Shaping a minibinder against a chagasin domain protein

The target is a proteinase inhibitor I42 chagasin domain-containing protein from Bacillales, possibly just one domain of it. The site combines a stretch of beta strands with neighboring loops, and the binder is a helical miniprotein of 88 residues.

Target sequence: MQQVGLESNGQMLTLQVQKQLEILLPSNPTTGYMWVEIHKGDMKFFRLDSSDIITDGSIEQYGKGGHQRWLITSISPGQSDILFRYQQPWDDTTIDQTFQLTVVVSV

Starting binder: MREYFLEILESLLESKVEVDEDKVYKYIEKRLKSPRERRLVEELIEELKKEAEIDAAVEKLERAYREGVSPYIIQLVMVAMIKRLRSR

In silico complex, binder last:
């Protein structure tokens, strides 16, 4: 499974159908800031899931240096962008950073 | 997760972070994933309103986590409750 972080901001990544991509972005919960999904992409081509639901064995988002984690699961060929903003989620005047990724799904 | 929640809560309580509680609750509503999670979060908030001690508050946060509430939602609840918890 491919994993990307802030270094992939503004990039285009190609993912074959029925594959997964993990996004890990640094986040500090003690500041009230967190990454907010502004655009989740087109669900025809891929599904974006927040992995902030804890499953057996791991709370990696909070136990590995303060990261938020998402999982992209490719569905069918196509292209769409995702956009996240690092802010206090309830206050759009506090935007600190953005993360944009173009996800291309291919056969 | 008890120590992690305690660390976050203590840091928030000592910070200068100021929030509009209603705006935080409105954002939480948008992020809830199921009727079950909504119920658990509503119960958590009501229990925290009655809680006077940090250790007991952390126990309730940990229980919500074990029952399946997202750590993100728990973080947002702590942020929403800052003023109430500081006044105790």
């Amino acid at each position: 499974m491919q994993q990307v972080g802030l270094e992939s901001n503004g990039q285009m990544l190609t993912l074959q159908v029925q594959k997964q991509l993990e996004i890990l972005l640094p986040s500090n919960p003690t500041t009230g800031y967190m990454w907010v999904e502004i655009h989740k992409g087109d669900m025809k081509f891929f599904r974006l899931d927040s992995s902030d639901i804890i499953t057996d064995g791991s709370i990696e988002q909070y136990g590995k240096g303060g990261h938020q984690r998402w999982l992209i699961t490719s569905i069918s060929p196509g292209q769409s962008d995702i956009l996240f903003r690092y802010q206090q989620p309830w206050d759009d005047t506090t935007i600190d950073q953005t993360f944009q990724l173009t996800v291309v799904v291919s056969v | 997760m008890r120590e992690y929640f305690l660390e976050i809560l203590e840091s928030l309580l000592e910070s200068k972070v100021e929030v509009d509680e209603d705006k935080v609750y409105k954002y939480i509503e948008k992020r809830l994933k199921s009727p079950r999670e909504r119920r658990l979060v509503e119960e958590l908030i009501e229990e925290l309103k009655k809680e006077a001690e940090i250790d007991a508050a952390v126990e309730k946060l940990e229980r919500a986590y074990r029952e399946g509430v997202s750590p993100y939602i728990i973080q947002l609840v702590m942020v929403a409750m800052i003023k109430r918890l500081r006044s105790r």

Every structure here is predicted, and every binding outcome is computed rather than measured.

At the start, the binder's helix 1 lies against the target's P29 and T30. Helix 2 meets the target's P89, W90 and E37, while helix 5 reaches its strand residues M34, D52 and Q68, along with P29 and W90. Each variant is made from the best design so far and compared with it, and mutations are carried forward only where stated.

For this binder, Y65->L + L76->F is predicted to hinder binding. Binder Y65, in helix 4, has no stable target contact, whereas L76, in helix 5, rests against the target's M34 and W90. Phenylalanine may fit that spot poorly, but the variant cannot be placed reliably on the target, and neither mutation can be singled out.

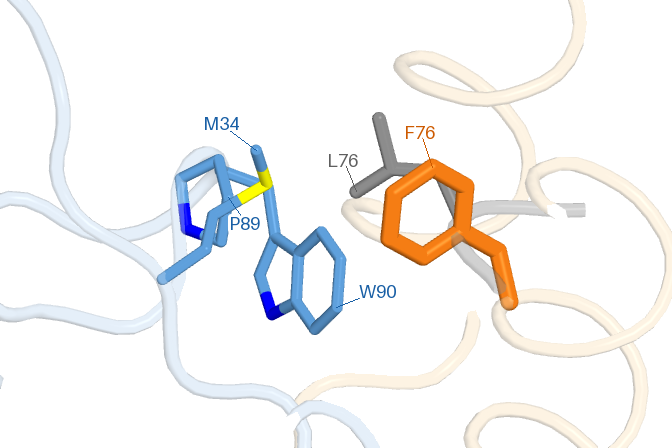
Binder L76->F near the target's M34, P89 and W90, with the old side chain gray, the new one orange and target residues blue. Dashes in these pictures mark polar contacts in a single prediction; the text follows the consensus of the predictions, so the two can differ.

I8->V leaves the binder's modelled hold about as it was. This helix 1 position touches the target's P29 with either side chain. Valine is one carbon smaller, but apparently still offers enough nonpolar surface to the proline ring.

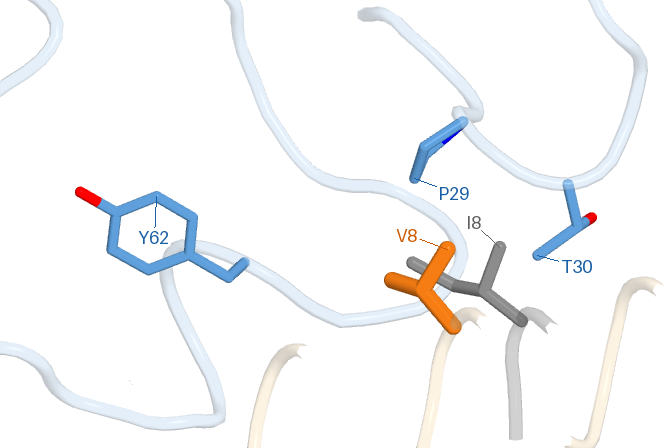
Binder I8->V beside the target's P29, T30 and Y62.

With E10->L, the predicted complex strengthens, and the mutation is kept. Neither residue at this helix 1 position contacts the target consistently. Elsewhere, binder Y27 gains the target's V36, while binder V19 and L76 lose the target's W90. Leucine suits helices, but the contacts do not explain the gain.

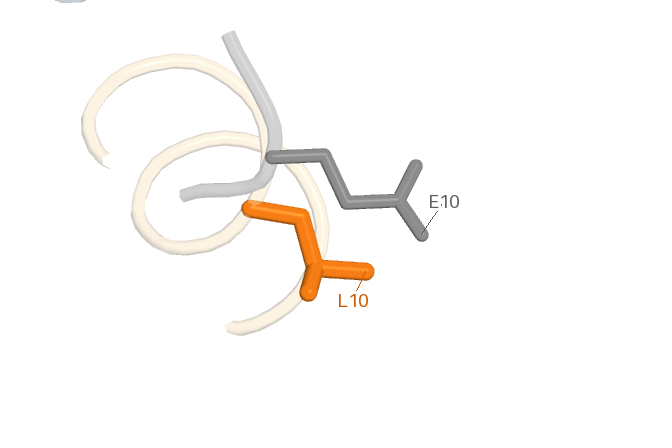
Binder E10->L, with no target residue close enough to draw.

E7->A + K23->Q is computed to be unfavorable for binding. In helix 1, binder E7 gives up a salt bridge to the target's K64, leaving an alanine that only grazes target Y62. In helix 2, glutamine preserves the lysine's contact with target W90. The lost charge pair is a plausible cause, though it is not tested alone.

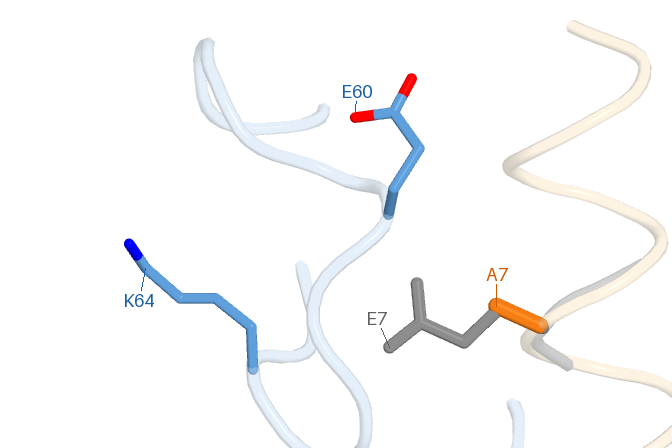
Binder E7->A with the target's E60 and K64.

The binder with R31->L is predicted to underperform the best design so far. Arginine reaches from helix 2 to form a salt bridge with the target's E37. Leucine, shorter and uncharged, finds no lasting partner, which suggests that the charge pairing is useful in this pose.

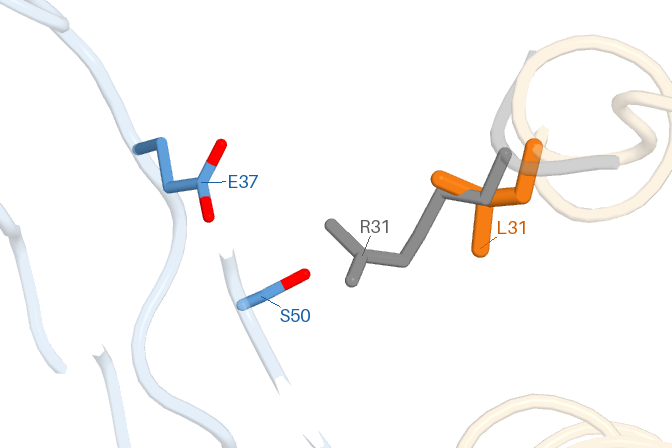
Binder R31->L with the target's E37 and S50.

M1->F is expected to be detrimental to binding. The methionine at the binder's tip lies against the target's Y62, but phenylalanine makes no persistent contact. A flexible side chain may settle there more easily than a rigid ring.

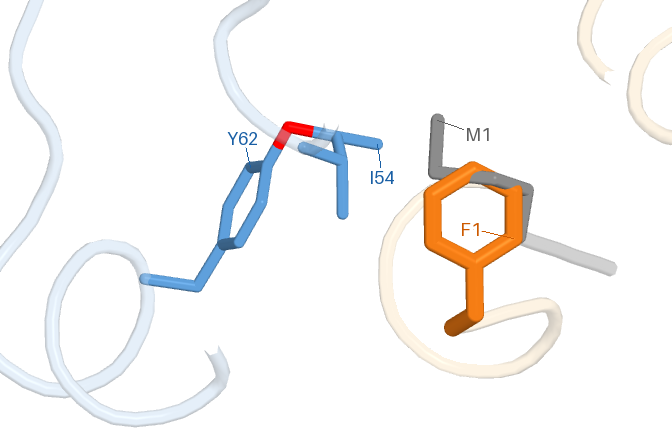
Binder M1->F near the target's I54 and Y62.

D20->Y + V24->W greatly hinders predicted binding. Binder D20, in a loop, only brushes the target's W90, while V24 sits against it from helix 2. Two large aromatic groups could crowd that tryptophan, but the variant yields no dependable binding arrangement in which to check the idea.

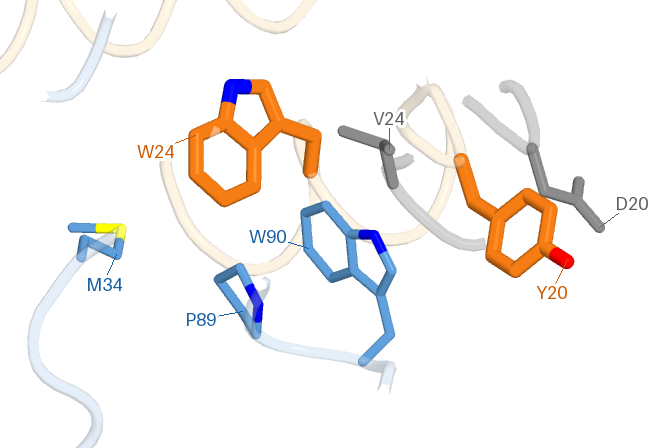
Binder D20->Y + V24->W with the target's M34, P89 and W90.

Y4->H + D20->E loosens the modelled hold. Binder Y4, in helix 1, lies along the target's Y62 and G63 and hydrogen bonds to the Y62 backbone. Histidine keeps none of this, and E20 loses the loop residue's faint touch on target W90. The smaller ring may lack the necessary reach, although the two effects cannot be separated.

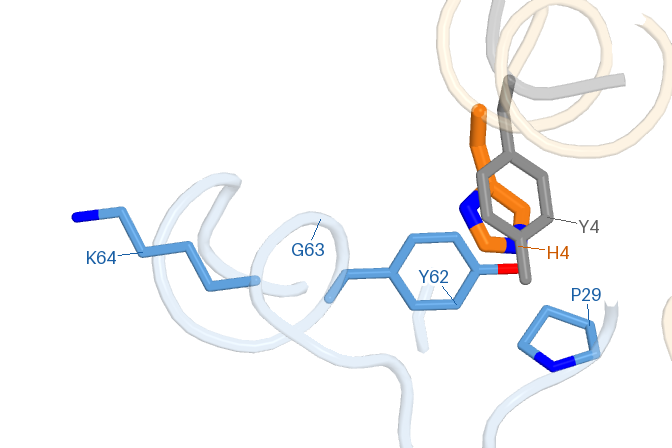
Binder Y4->H among the target's P29, Y62, G63 and K64.

With I8->R + L76->M, the predicted complex stays about as strong, though the binder shifts. Its R8 hydrogen bonds to target T30 in place of the P29 contact, and position 76 trades target M34 for P29, G32 and W90. Binder R31 loses its salt bridge, while L12 and Y27 gain the target's T31 and W90, respectively. Gains and losses seem to cancel.

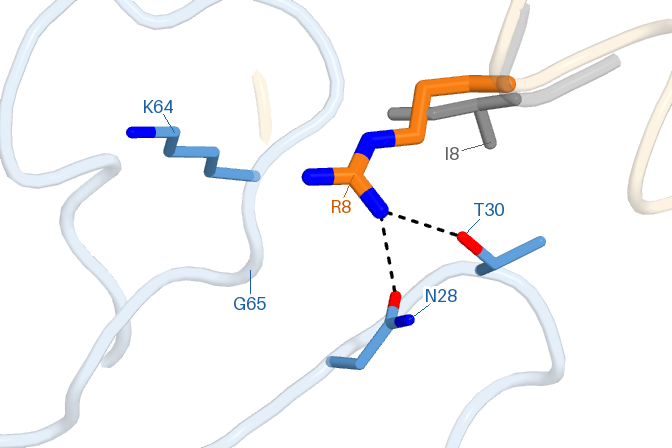
Binder I8->R near the target's N28, T30, K64 and G65, with the old binder laid onto the new pose.

R2->Y + I8->V has essentially no effect on computed binding. Binder position 2, in helix 1, engages the target with neither side chain, and valine again preserves the contact with target P29. This agrees with the result for I8->V alone.

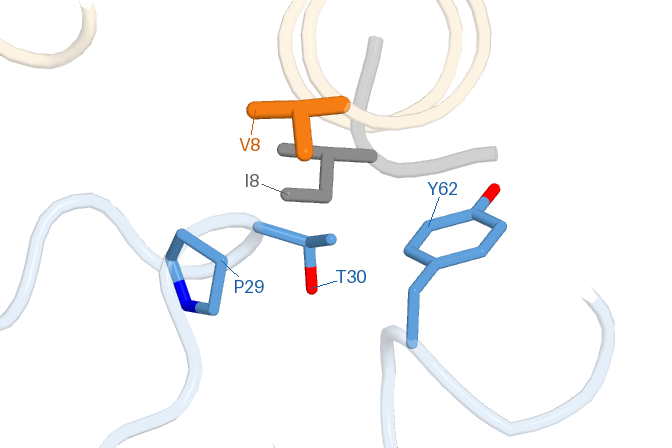
Binder I8->V with the target's P29, T30 and Y62.

The binder with P71->A + Q75->T is predicted to outbind the best design so far by a wide margin, and both helix 5 mutations are kept. Where proline leaned on the target's D52, alanine makes a hydrogen bond to it through the backbone. Proline has no backbone NH, so replacing it plausibly frees a donor for the aspartate. The compact T75 retains glutamine's contact with target P29 and adds M34.

The pose also shifts, bringing binder Y4 onto the target's I53 and T55, and binder V19 back to target W90. Either mutation, or the two together, could drive the gain.

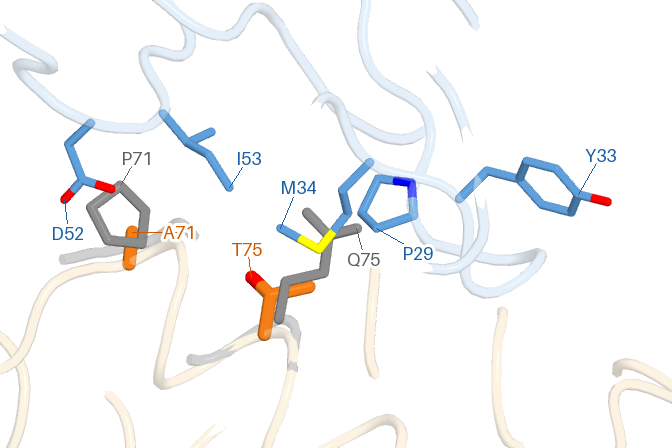
Binder P71->A + Q75->T with the target's P29, Y33, M34, D52 and I53.

K23->I + Y72->D is expected to be severely detrimental to binding. Binder Y72, in helix 5, nestles among the target's M34, I53 and Q68, hydrogen bonds to the W35 backbone, and bonds through its own backbone to D52. Aspartate retains only the M34 contact and puts a negative charge near D52. Binder position 23 still meets target W90, so lost packing and repulsion at 72 are the likelier explanation.

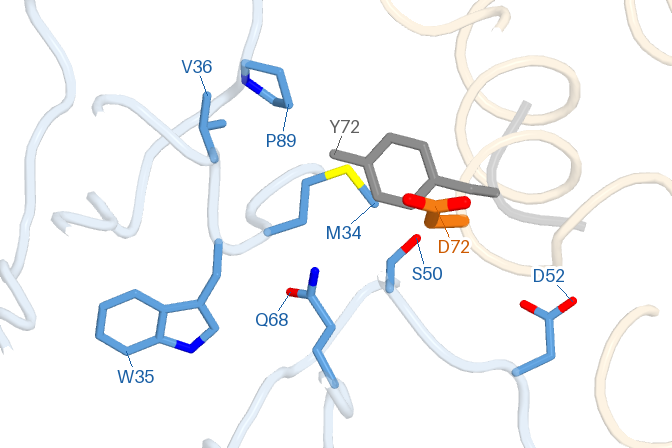
Binder Y72->D among target residues including M34, W35, D52 and Q68.

Y72->L alone greatly hinders predicted binding. Leucine keeps the contacts with target M34 and I53 and the backbone bond to D52, but loses Q68 and the hydrogen bond to W35. Binder Y27 and L76 also let go of target W90. No charge is introduced here, so the tyrosine's ring and hydroxyl appear to supply something that a simple nonpolar side chain cannot.

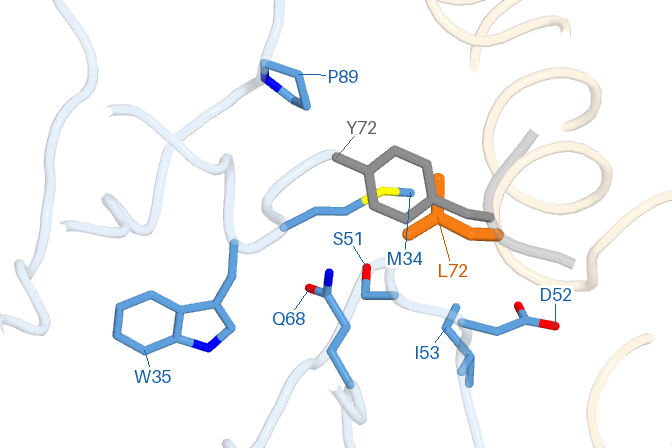
Binder Y72->L among target residues including M34, W35, I53 and Q68.

S11->G + Y25->R tightens the modelled hold, and both mutations are carried forward. In helix 1, serine sat against the target's T30, which glycine only skims. Position 25, in helix 2, has no regular target contact either way. Binder S15 gains a hydrogen bond to the T30 backbone, and binder L76 reaches target P89. Removing a side chain may let the nearby binder loop settle, but R25 could contribute indirectly.

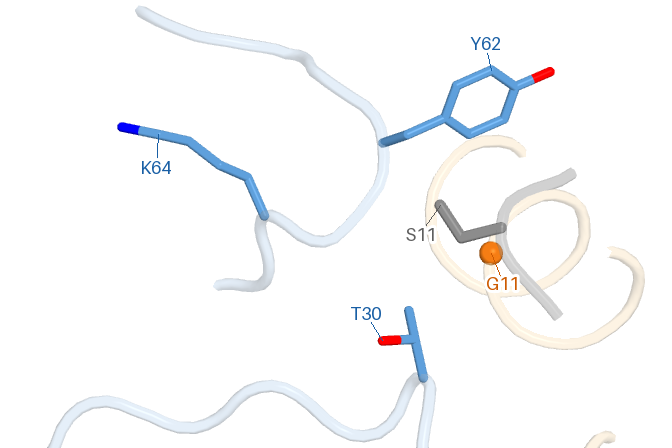
Binder S11->G near the target's T30, Y62 and K64.

Owing to Y4->W + Y27->M, the predicted complex weakens. Tryptophan keeps the target's I53, T55 and G65 and adds P29 and G66. In helix 2, methionine holds target P89 but loses W90, and binder S15 loses its hydrogen bond. Giving up the aromatic contact with W90 may outweigh the additions, though either mutation could be responsible.

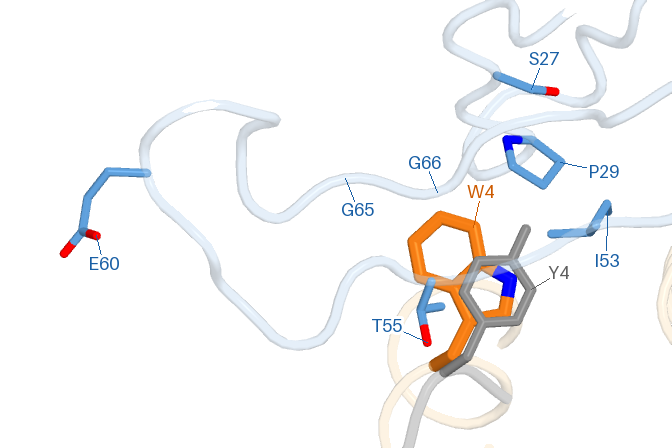
Binder Y4->W with target residues including P29, I53, T55, G65 and G66.

I8->W comes out unfavorable for predicted binding. The large ring spreads beyond the target's P29 to T30, I53 and T55. Meanwhile binder Y4 loses target I53, S15 loses its bond to target T30, and L76 loses target P89. Such rigid bulk seems to make its contacts at the expense of existing ones.

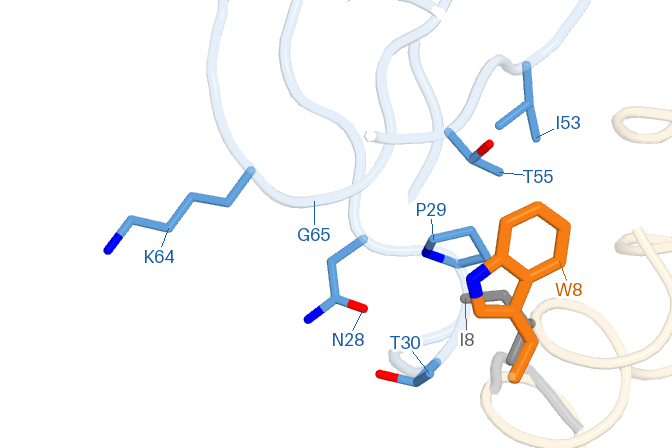
Binder I8->W with target residues including P29, T30, I53 and T55.

The binder with E14->Y + A71->S falls short of the best design so far in predicted binding. Position 14, in helix 1, has no settled target partner before or after. Serine 71 hydrogen bonds to the target's D52 and the I53 backbone, where alanine offered its backbone to D52, and binder Y65 also engages D52. However, binder M1, S15 and K23 lose the target's T55, T30 and W90, respectively, which may cost more than the new polar contacts return.

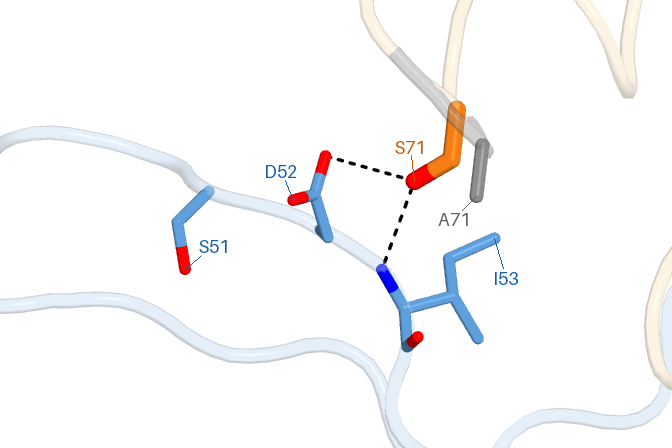
Binder A71->S beside the target's S51, D52 and I53.

E14->R + R31->N is expected to be detrimental to binding. Binder position 14 still forms no sustained contact, while asparagine 31 gives up the salt bridge to target E37. The hydrogen bonds from binder S15 and Y72 to the target's backbone also disappear. Together with R31->L, this points toward keeping the arginine, without ruling out a cost at 14.

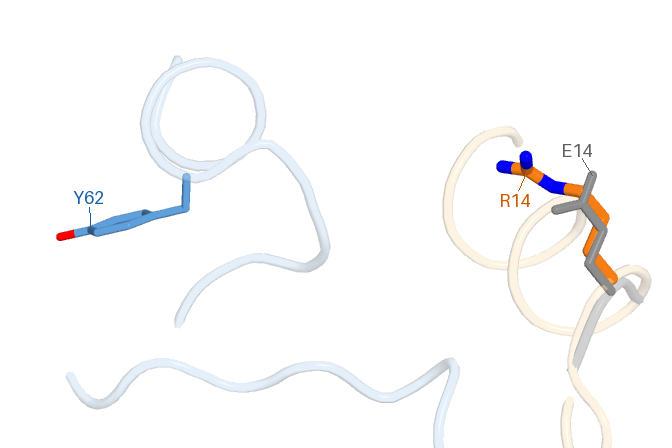
Binder E14->R near the target's Y62.

For this binder, L12->M is predicted to be roughly binding-neutral. Leucine in helix 1 touches the target's T30, and methionine extends that contact to P29. Both are nonpolar and similar in size, and the extra reach brings no clear benefit.

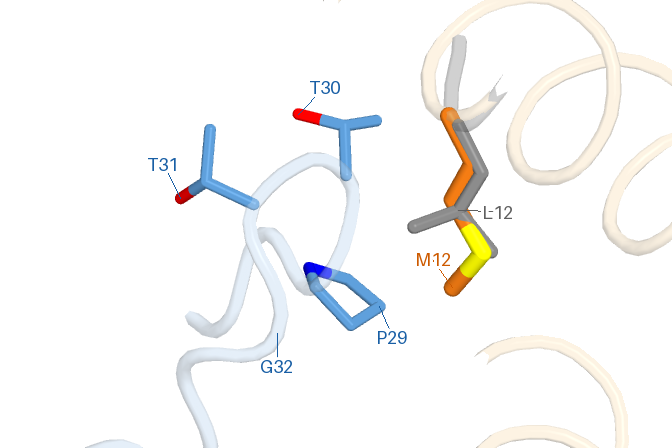
Binder L12->M beside the target's P29, T30, T31 and G32.

The best design overall carries E10->L + S11->G + Y25->R + P71->A + Q75->T. It is predicted to bind far better than the starting binder, and its interface is modelled with confidence.

Final binder: MREYFLEILLGLLESKVEVDEDKVRKYIEKRLKSPRERRLVEELIEELKKEAEIDAAVEKLERAYREGVSAYIITLVMVAMIKRLRSR

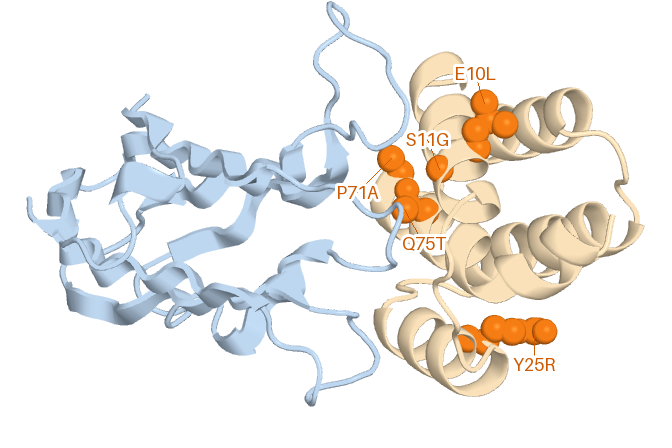
The final complex, with the target pale blue, the binder pale orange and side chains that differ from the start as orange spheres.

Against this target's strands, the predictions most clearly favor a tyrosine at binder position 72, lying among the target's M34, I53 and Q68 and bonding to the W35 backbone. They also favor the pairing of alanine at 71, its backbone available to target D52, with threonine at 75 against target P29 and M34. Around the target's P89 and W90, the favored binder offers the moderate nonpolar side chains V19, V24, L76 and V79, the long chain of K23 and the ring of Y27. Binder R31 supplies a positive charge for target E37.

Along helix 1, the predictions favor tyrosine at 4 against the target's I53, T55 and G65, and medium nonpolar residues at 8 and 12 for its P29 and T30. Glycine at 11, tested only alongside R25, accompanies a hydrogen bond from binder S15 to the target's T30 backbone. The predictions argue against losing Y72, placing a negative charge beside target D52, or swapping R31 for a shorter neutral residue. They also disfavor new aromatic bulk at binder positions 1 and 8, and possibly at 24 and 76.